# Redesigning a nanobody against an HNH nuclease domain-containing protein

The target is an HNH nuclease domain-containing protein: MAKSRRAKACDISQAVKAKVWERDQHRCIFCGSAVNVMPNAHVVPASDGGMGIEENIITACTRLAENDCHFRFDNGTKEERAAMYAQARAHLKQFYPNLENIEVRYKKYRF

The starting nanobody, numbered sequentially along its chain: QVQLQESGGGLVQPGGSLRLSCAASGSPLSRYITGWYRQPPGKQREWVATIFPNGGTAYADSVKGRFAISRDNAKNTVYLQMNDLKPEDTAVYYCNASRGRRSSWGQGTQVTVSS

In silico complex, binder last:
């Protein structure tokens, strides 16, 4: 079944994963784990149109890891998600100082 | 499992400072996402600050620049240094430590900022 333009824009290419992996030094940006981590967490979720671009993707530990940070980032309490979102934004700003001006959500029509 | 005990609350004048402590036993806080939360009178509990296992920190906008969260791993304690306190900072302050799907809360410490 062919993917929609939105779904393709929200997918994370291998090139983006490689950049994110090296940017994040192969570790979860929340807990620092070097094991059971993947460079595949959307800061703005794919369900909200968050694109698979390096300015929207971070490395987080998986459900096999002690802290389960990716799951908590997506599904934790409102308060925990707010704290983790703030940390994710601060992390990304180190690499993209103009982050506030970067559109990370898929737009079906450009103007 | 981790047990948490807050301390350091009290009555302070506007502009004053307090340092809250969250001492833990049973497990090292360096493995936990640890945060401070507060419940103002008649309001819902709100997030204040968080320290992550890797040492990263995050703050609510209302306290940014005035509060600082830190961790002393040797004492297994997380601190909240509160400066330039305002009446709206009056609340019961709670410590929370979470790992995976488990979390623990302390019993709270009262902070009152009043002339």
């Amino acid at each position: 079944m062919a993917k929609s333009r939105r779904a393709k824009a929200c997918d994370i290419s291998q090139a983006v994963k490689a950049k994110v992996w090296e940017r994040d030094q192969h570790r979860c940006i929340f807990c620092g784990s070097a094991v059971n981590v993947m460079p595949n967490a959307h800061v703005v979720p794919a369900s909200d149109g968050g694109m698979g671009i390096e300015e929207n993707i971070i490395t987080a530990c998986t459900r096999l890891a002690e802290n389960d940070c990716h799951f908590r980032f997506d599904n934790g309490t409102k308060e925990e998600r707010a704290a983790m979102y703030a940390q994710a934004r601060a992390h990304l700003k180190q690499f993209y100082p103009n982050l506030e001006n970067i559109e990370v959500r898929y737009k079906k029509y450009r103007f | 499992q981790v047990q948490l005990q807050e301390s350091g609350g009290g009555l302070v004048q506007p502009g004053g400072s307090l340092r809250l402590s969250c001492a833990a036993s049973g497990s090292p806080l360096s493995r936990y996402i640890t945060g401070w939360y507060r419940q103002p009178p008649g309001k819902q509990r709100e997030w204040v600050a968080t320290i992550f296992p890797n040492g990263g920190t995050a703050y609510a906008d209302s306290v940014k620049g005035r509060f600082a969260i830190s961790r002393d791993n040797a004492k297994n304690t997380v601190y909240l240094q509160m400066n330039d306190l305002k009446p709206e900072d009056t609340a019961v302050y709670y410590c929370n430590a979470s790992r995976g799907r488990r979390s623990s809360w302390g019993q709270g410490t009262q902070v009152t900022v009043s002339s």

All structures and binding effects here are computed, not measured.

## What does I33K do in CDR1?

I33K is predicted to impair binding severely. The binder's I33 rests against target R72, and with lysine the complex can no longer be modelled reliably. A positive charge beside that arginine is a plausible cause.

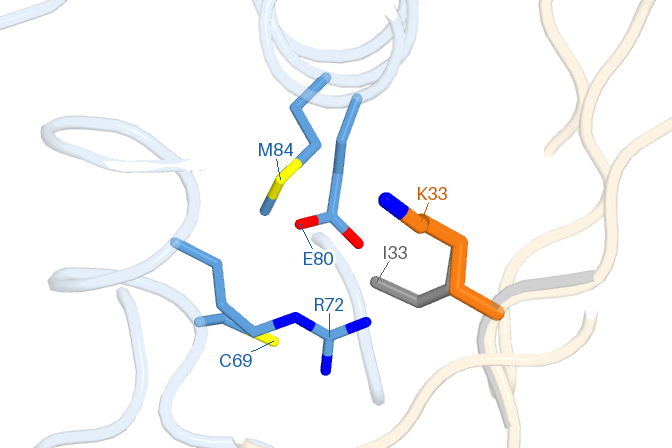
I33K laid onto the earlier pose, with the old side chain gray, the new one orange and target C69, R72, E80 and M84 blue. The close-ups each come from a single predicted structure, whose polar contacts are dashed; the text goes by what most predictions agree on, which may be fewer bonds.

## How does R31E change things?

R31E leaves predicted binding about the same. In CDR1, R31 forms a salt bridge with target E66 and a backbone hydrogen bond to N67. Glutamate loses both and only grazes N67, while binder T57 gains a backbone hydrogen bond to target Q87, which may compensate. Arginine stays.

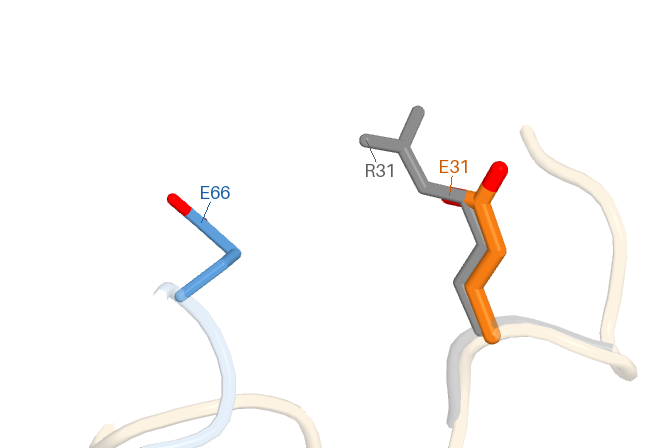
R31E beside target E66.

## What happens with R99Q?

The predicted effect of R99Q is neutral. Glutamine at this CDR3 position still lies against target E66, trading arginine's salt bridge for a hydrogen bond. A polar partner seems to be enough, but with no gain the replacement is set aside.

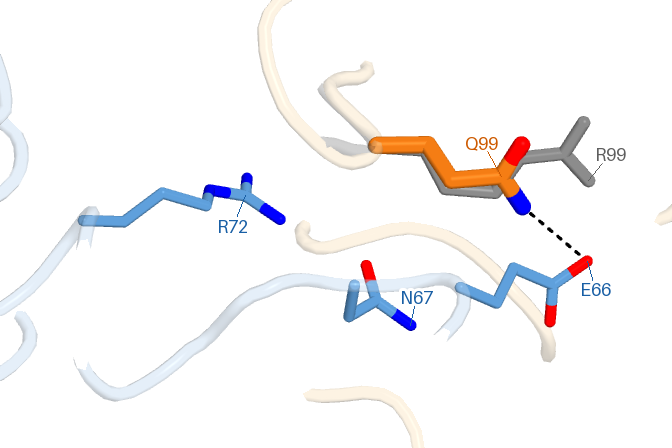
R99Q with target E66, N67 and R72.

## How does S98Y fare in CDR3?

S98Y is predicted to impair binding. The small serine hydrogen-bonds to target R72 and E80, whereas tyrosine merely leans on R72. Binder W47 gains contact with target A86, but R31, I33 and T50 lose their contacts with target N67, R72 and A83, respectively. The ring probably nudges the binder out of place.

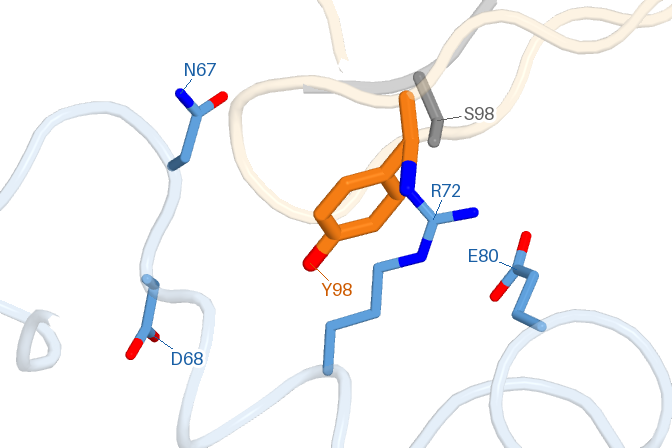
S98Y among target N67, D68, R72 and E80.

## What does F52L do in CDR2?

For F52L, the predicted effect is strongly negative. The binder's F52 bridges target F30, in a loop, and the helical residues A83, M84 and Q87. Leucine yields no trustworthy binding arrangement, suggesting that a smaller hydrophobic side chain cannot span this patch.

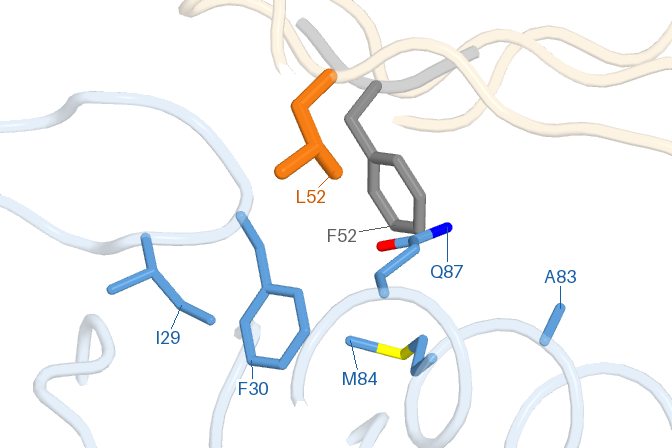
F52L with target I29, F30, A83, M84 and Q87.

## What comes of G56L?

Predicted binding falls sharply with G56L. The CDR2 glycine only brushes target Q87, and leucine leaves the binder's placement uncertain. So little contact explains little, though the position may lack room for a bulky side chain.

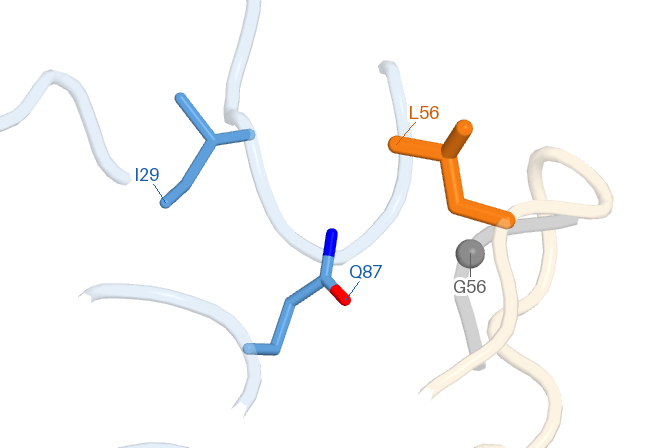
G56L near target I29 and Q87.

## How does G56Y compare?

G56Y is also predicted to impair binding badly. Replacing the glycine beside target Q87 with an aromatic ring again gives no dependable model. Leucine and tyrosine differ in chemistry, so bulk is the likelier shared problem.

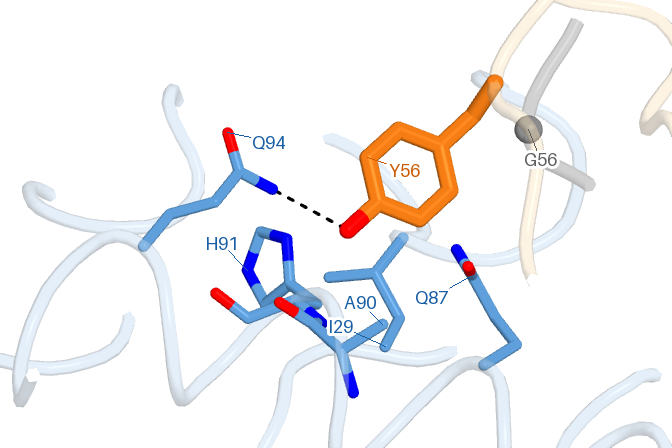
G56Y with target I29, Q87, A90, H91 and Q94.

## What is the effect of A58V?

A58V is predicted to improve binding. Alanine at this CDR2 position reaches only target A86, while valine also meets A83 and Q87. Its extra methyl groups appear to fill space along the helix, whose alanines offer a shallow, nonpolar surface. This becomes the best design so far, and later rounds build on it.

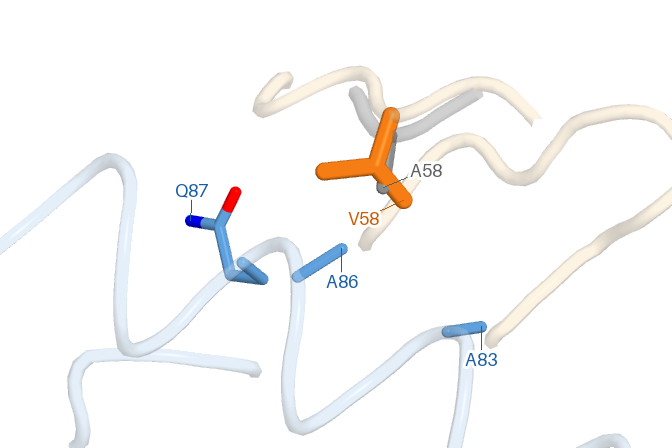
A58V against target A83, A86 and Q87.

## What does P53V do?

The predicted effect of P53V is heavily negative. In CDR2, P53 sits against target C31, and the valine variant has no credible bound position. Proline's ring restricts the backbone, so it may hold this loop in a shape that suits the target.

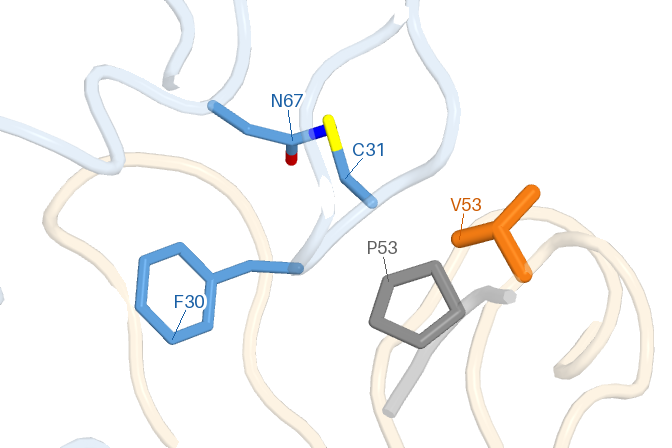
P53V beside target F30, C31 and N67.

## What follows from F52G?

With F52G, predicted binding is much weaker. The ring's contacts with target F30, M84 and Q87 vanish, and glycine makes no stable ones. Binder R31 lets go of target E66 and N67, and I33 leaves R72. In the framework, R45 gains a salt bridge to target E79 and W47 meets A86. The binder seems to shift without its aromatic anchor.

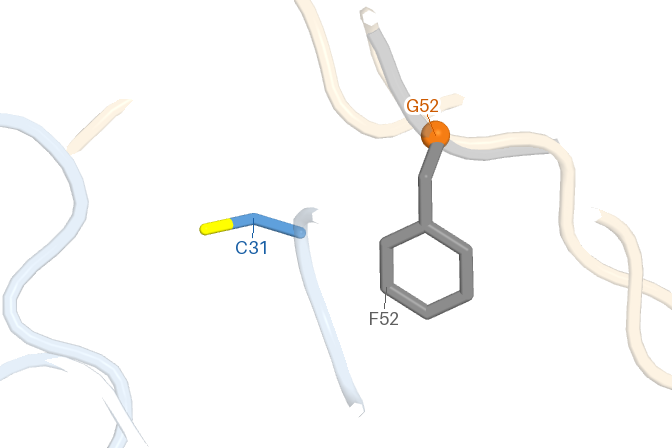
F52G near target C31, with the old binder laid onto the new pose.

## How does P53A play out?

P53A is predicted to impair binding greatly. Alanine still touches target C31, as proline does, but binder R31 loses its salt bridge to target E66. Since R31E gives up that bridge at little cost, the loss of proline's rigidity is a likelier explanation.

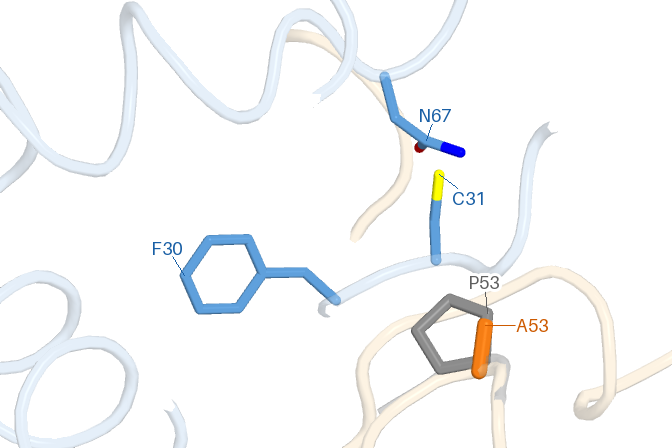
P53A with target F30, C31 and N67.

## What do I33L + V58I do together?

For I33L + V58I, the predicted effect is strongly negative. Before the change, binder I33 touches target R72, and V58 covers A83, A86 and Q87. Afterwards the complex is too uncertain to interpret. Both replacements stay hydrophobic, so shape may matter, but neither can be blamed individually.

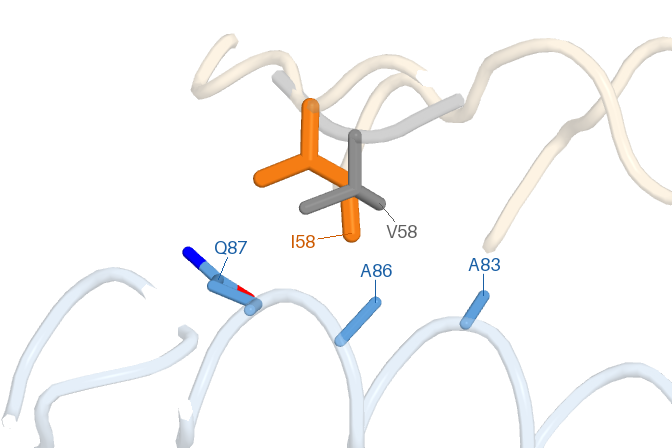
The V58I replacement beside target A83, A86 and Q87.

## What does G100P do in CDR3?

The predicted effect of G100P is positive. Glycine makes backbone hydrogen bonds with target N67 and R72, and proline exchanges them for close packing against N67, D68 and R72. Binder F52 and N54 gain contact with target A83 and C31, respectively, while R101 loses target F71. Added surface and a stiffer loop plausibly outweigh the lost bonds. The best design so far now carries A58V + G100P.

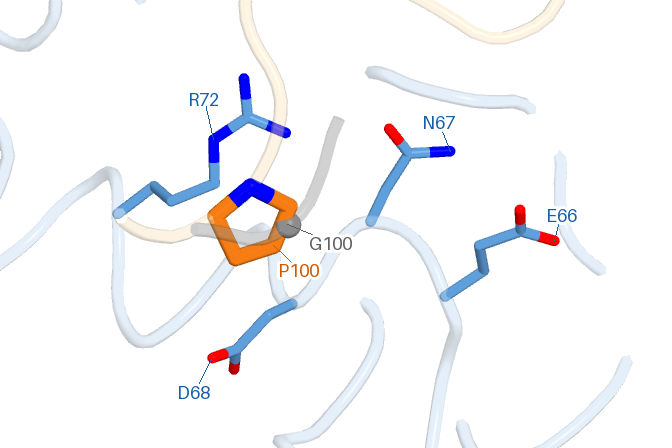
G100P among target E66, N67, D68 and R72.

## What happens with P53L?

P53L brings a large drop in predicted binding. Swapping the proline beside target C31 for leucine leaves no reliable docked structure. As with valine and alanine, hydrophobic character alone does not seem to replace the ring.

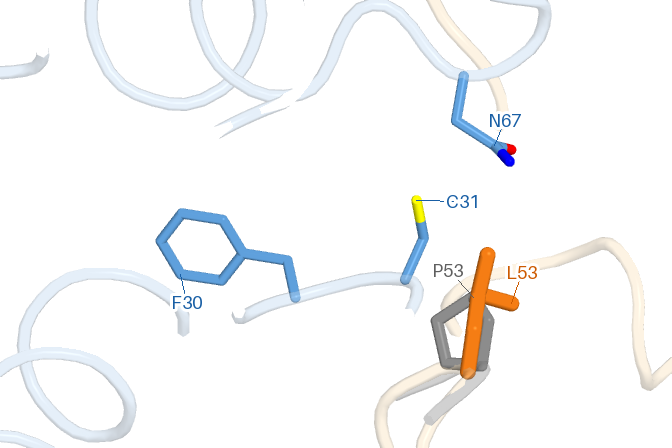
P53L near target F30, C31 and N67.

## How does V58T fare?

V58T is predicted to impair binding substantially. Threonine keeps valine's contacts with target A86 and Q87 but loses A83. The two side chains are similar in shape, so the likely trouble is a hydroxyl where the helix favors a methyl group.

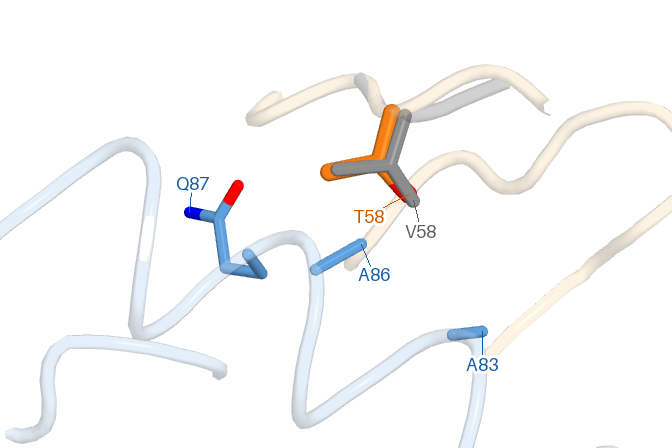
V58T against target A83, A86 and Q87.

## What comes of I33M + G56A?

Together, I33M + G56A are predicted to improve binding. Binder I33 contacts target R72 and M84, whereas the longer, flexible methionine lies against E80 and M84. A56, like glycine, only skims target Q87, and binder N54 gains a hydrogen bond to the backbone of target F30. Methionine may fit the helix better, but this round cannot separate the two replacements. Both join the best design so far.

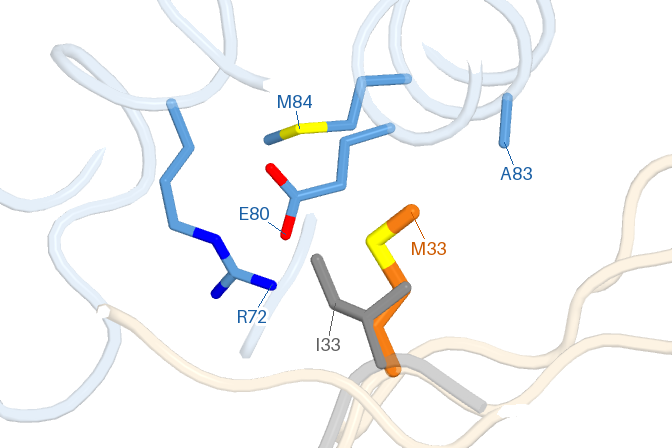
The I33M replacement with target R72, E80, A83 and M84.

## What does F52L do in this background?

Once more, the predicted effect of F52L is severely negative. Phenylalanine still spans target F30, A83, M84 and Q87, and leucine again gives no convincing complex. The gains elsewhere apparently cannot substitute for the ring.

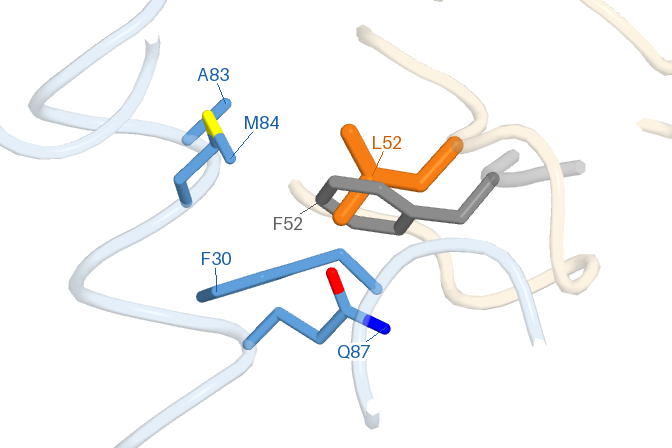
F52L among target F30, A83, M84 and Q87.

## How do R31Y + P53T work out?

R31Y + P53T are predicted to impair binding markedly. They replace the binder residues that form a salt bridge with target E66 and touch C31, and the resulting placement is unreliable. Earlier rounds make the loss of proline the main suspect, though tyrosine is never tested alone.

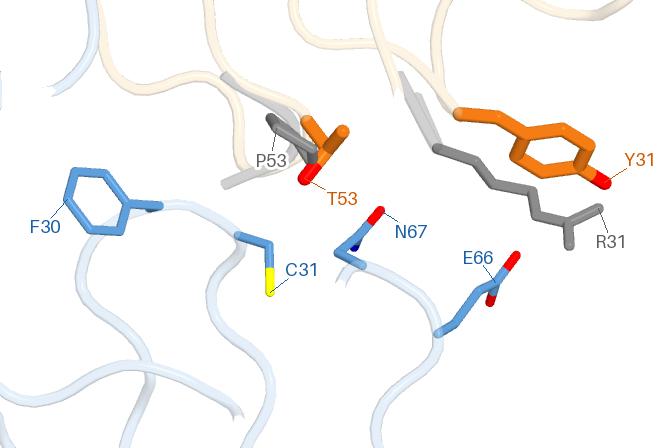
R31Y + P53T with target F30, C31, E66 and N67.

## What does P53A do in this background?

P53A again has a large negative predicted effect. Alanine preserves the contact with target C31, so the contacts do not explain the drop. A role for proline in shaping CDR2 remains a reasonable inference.

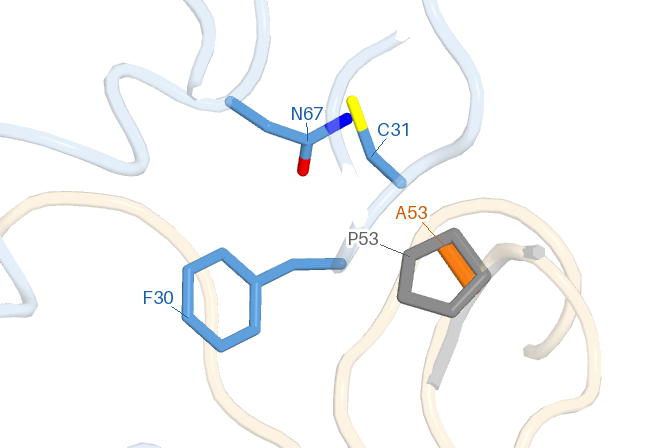
P53A beside target F30, C31 and N67.

## What does this target want from a binder?

The best design overall carries I33M + G56A + A58V + P100 in place of glycine (G100P). It has a confidently modelled interface and is predicted to bind far better than the starting nanobody.

Its sequence is: QVQLQESGGGLVQPGGSLRLSCAASGSPLSRYMTGWYRQPPGKQREWVATIFPNGATVYADSVKGRFAISRDNAKNTVYLQMNDLKPEDTAVYYCNASRPRRSSWGQGTQVTVSS

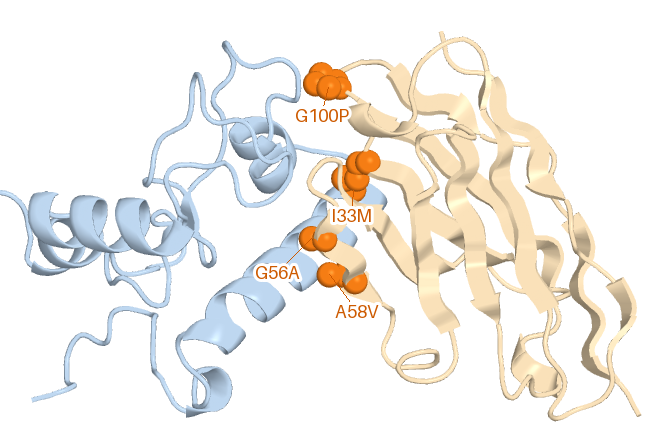
The whole final complex, with the target pale blue, the binder pale orange and side chains that differ from the start as orange spheres.

The predictions favor a closely fitted hydrophobic surface against the target's helix from E79 to Q87 and its loop around F30. On the binder, that means an aromatic ring at 52, proline at 53 and a compact, nonpolar valine at 58. Methionine at 33 is favored together with alanine at 56. Binder Y37, W47 and T50 also line the helix, and N54 hydrogen-bonds to the target loop's backbone, though none of these is varied.

Near target R72 and E80, the predictions favor a small hydrogen-bonding side chain at binder position 98, with proline at 100 nestling against N67, D68 and R72. The salt bridges from binder R31 and R99 to target E66 each look dispensable.

The changes to avoid, according to the predictions, are shrinking F52, replacing P53, adding bulk at 56 or 98, and placing lysine at 33 or a polar threonine at 58.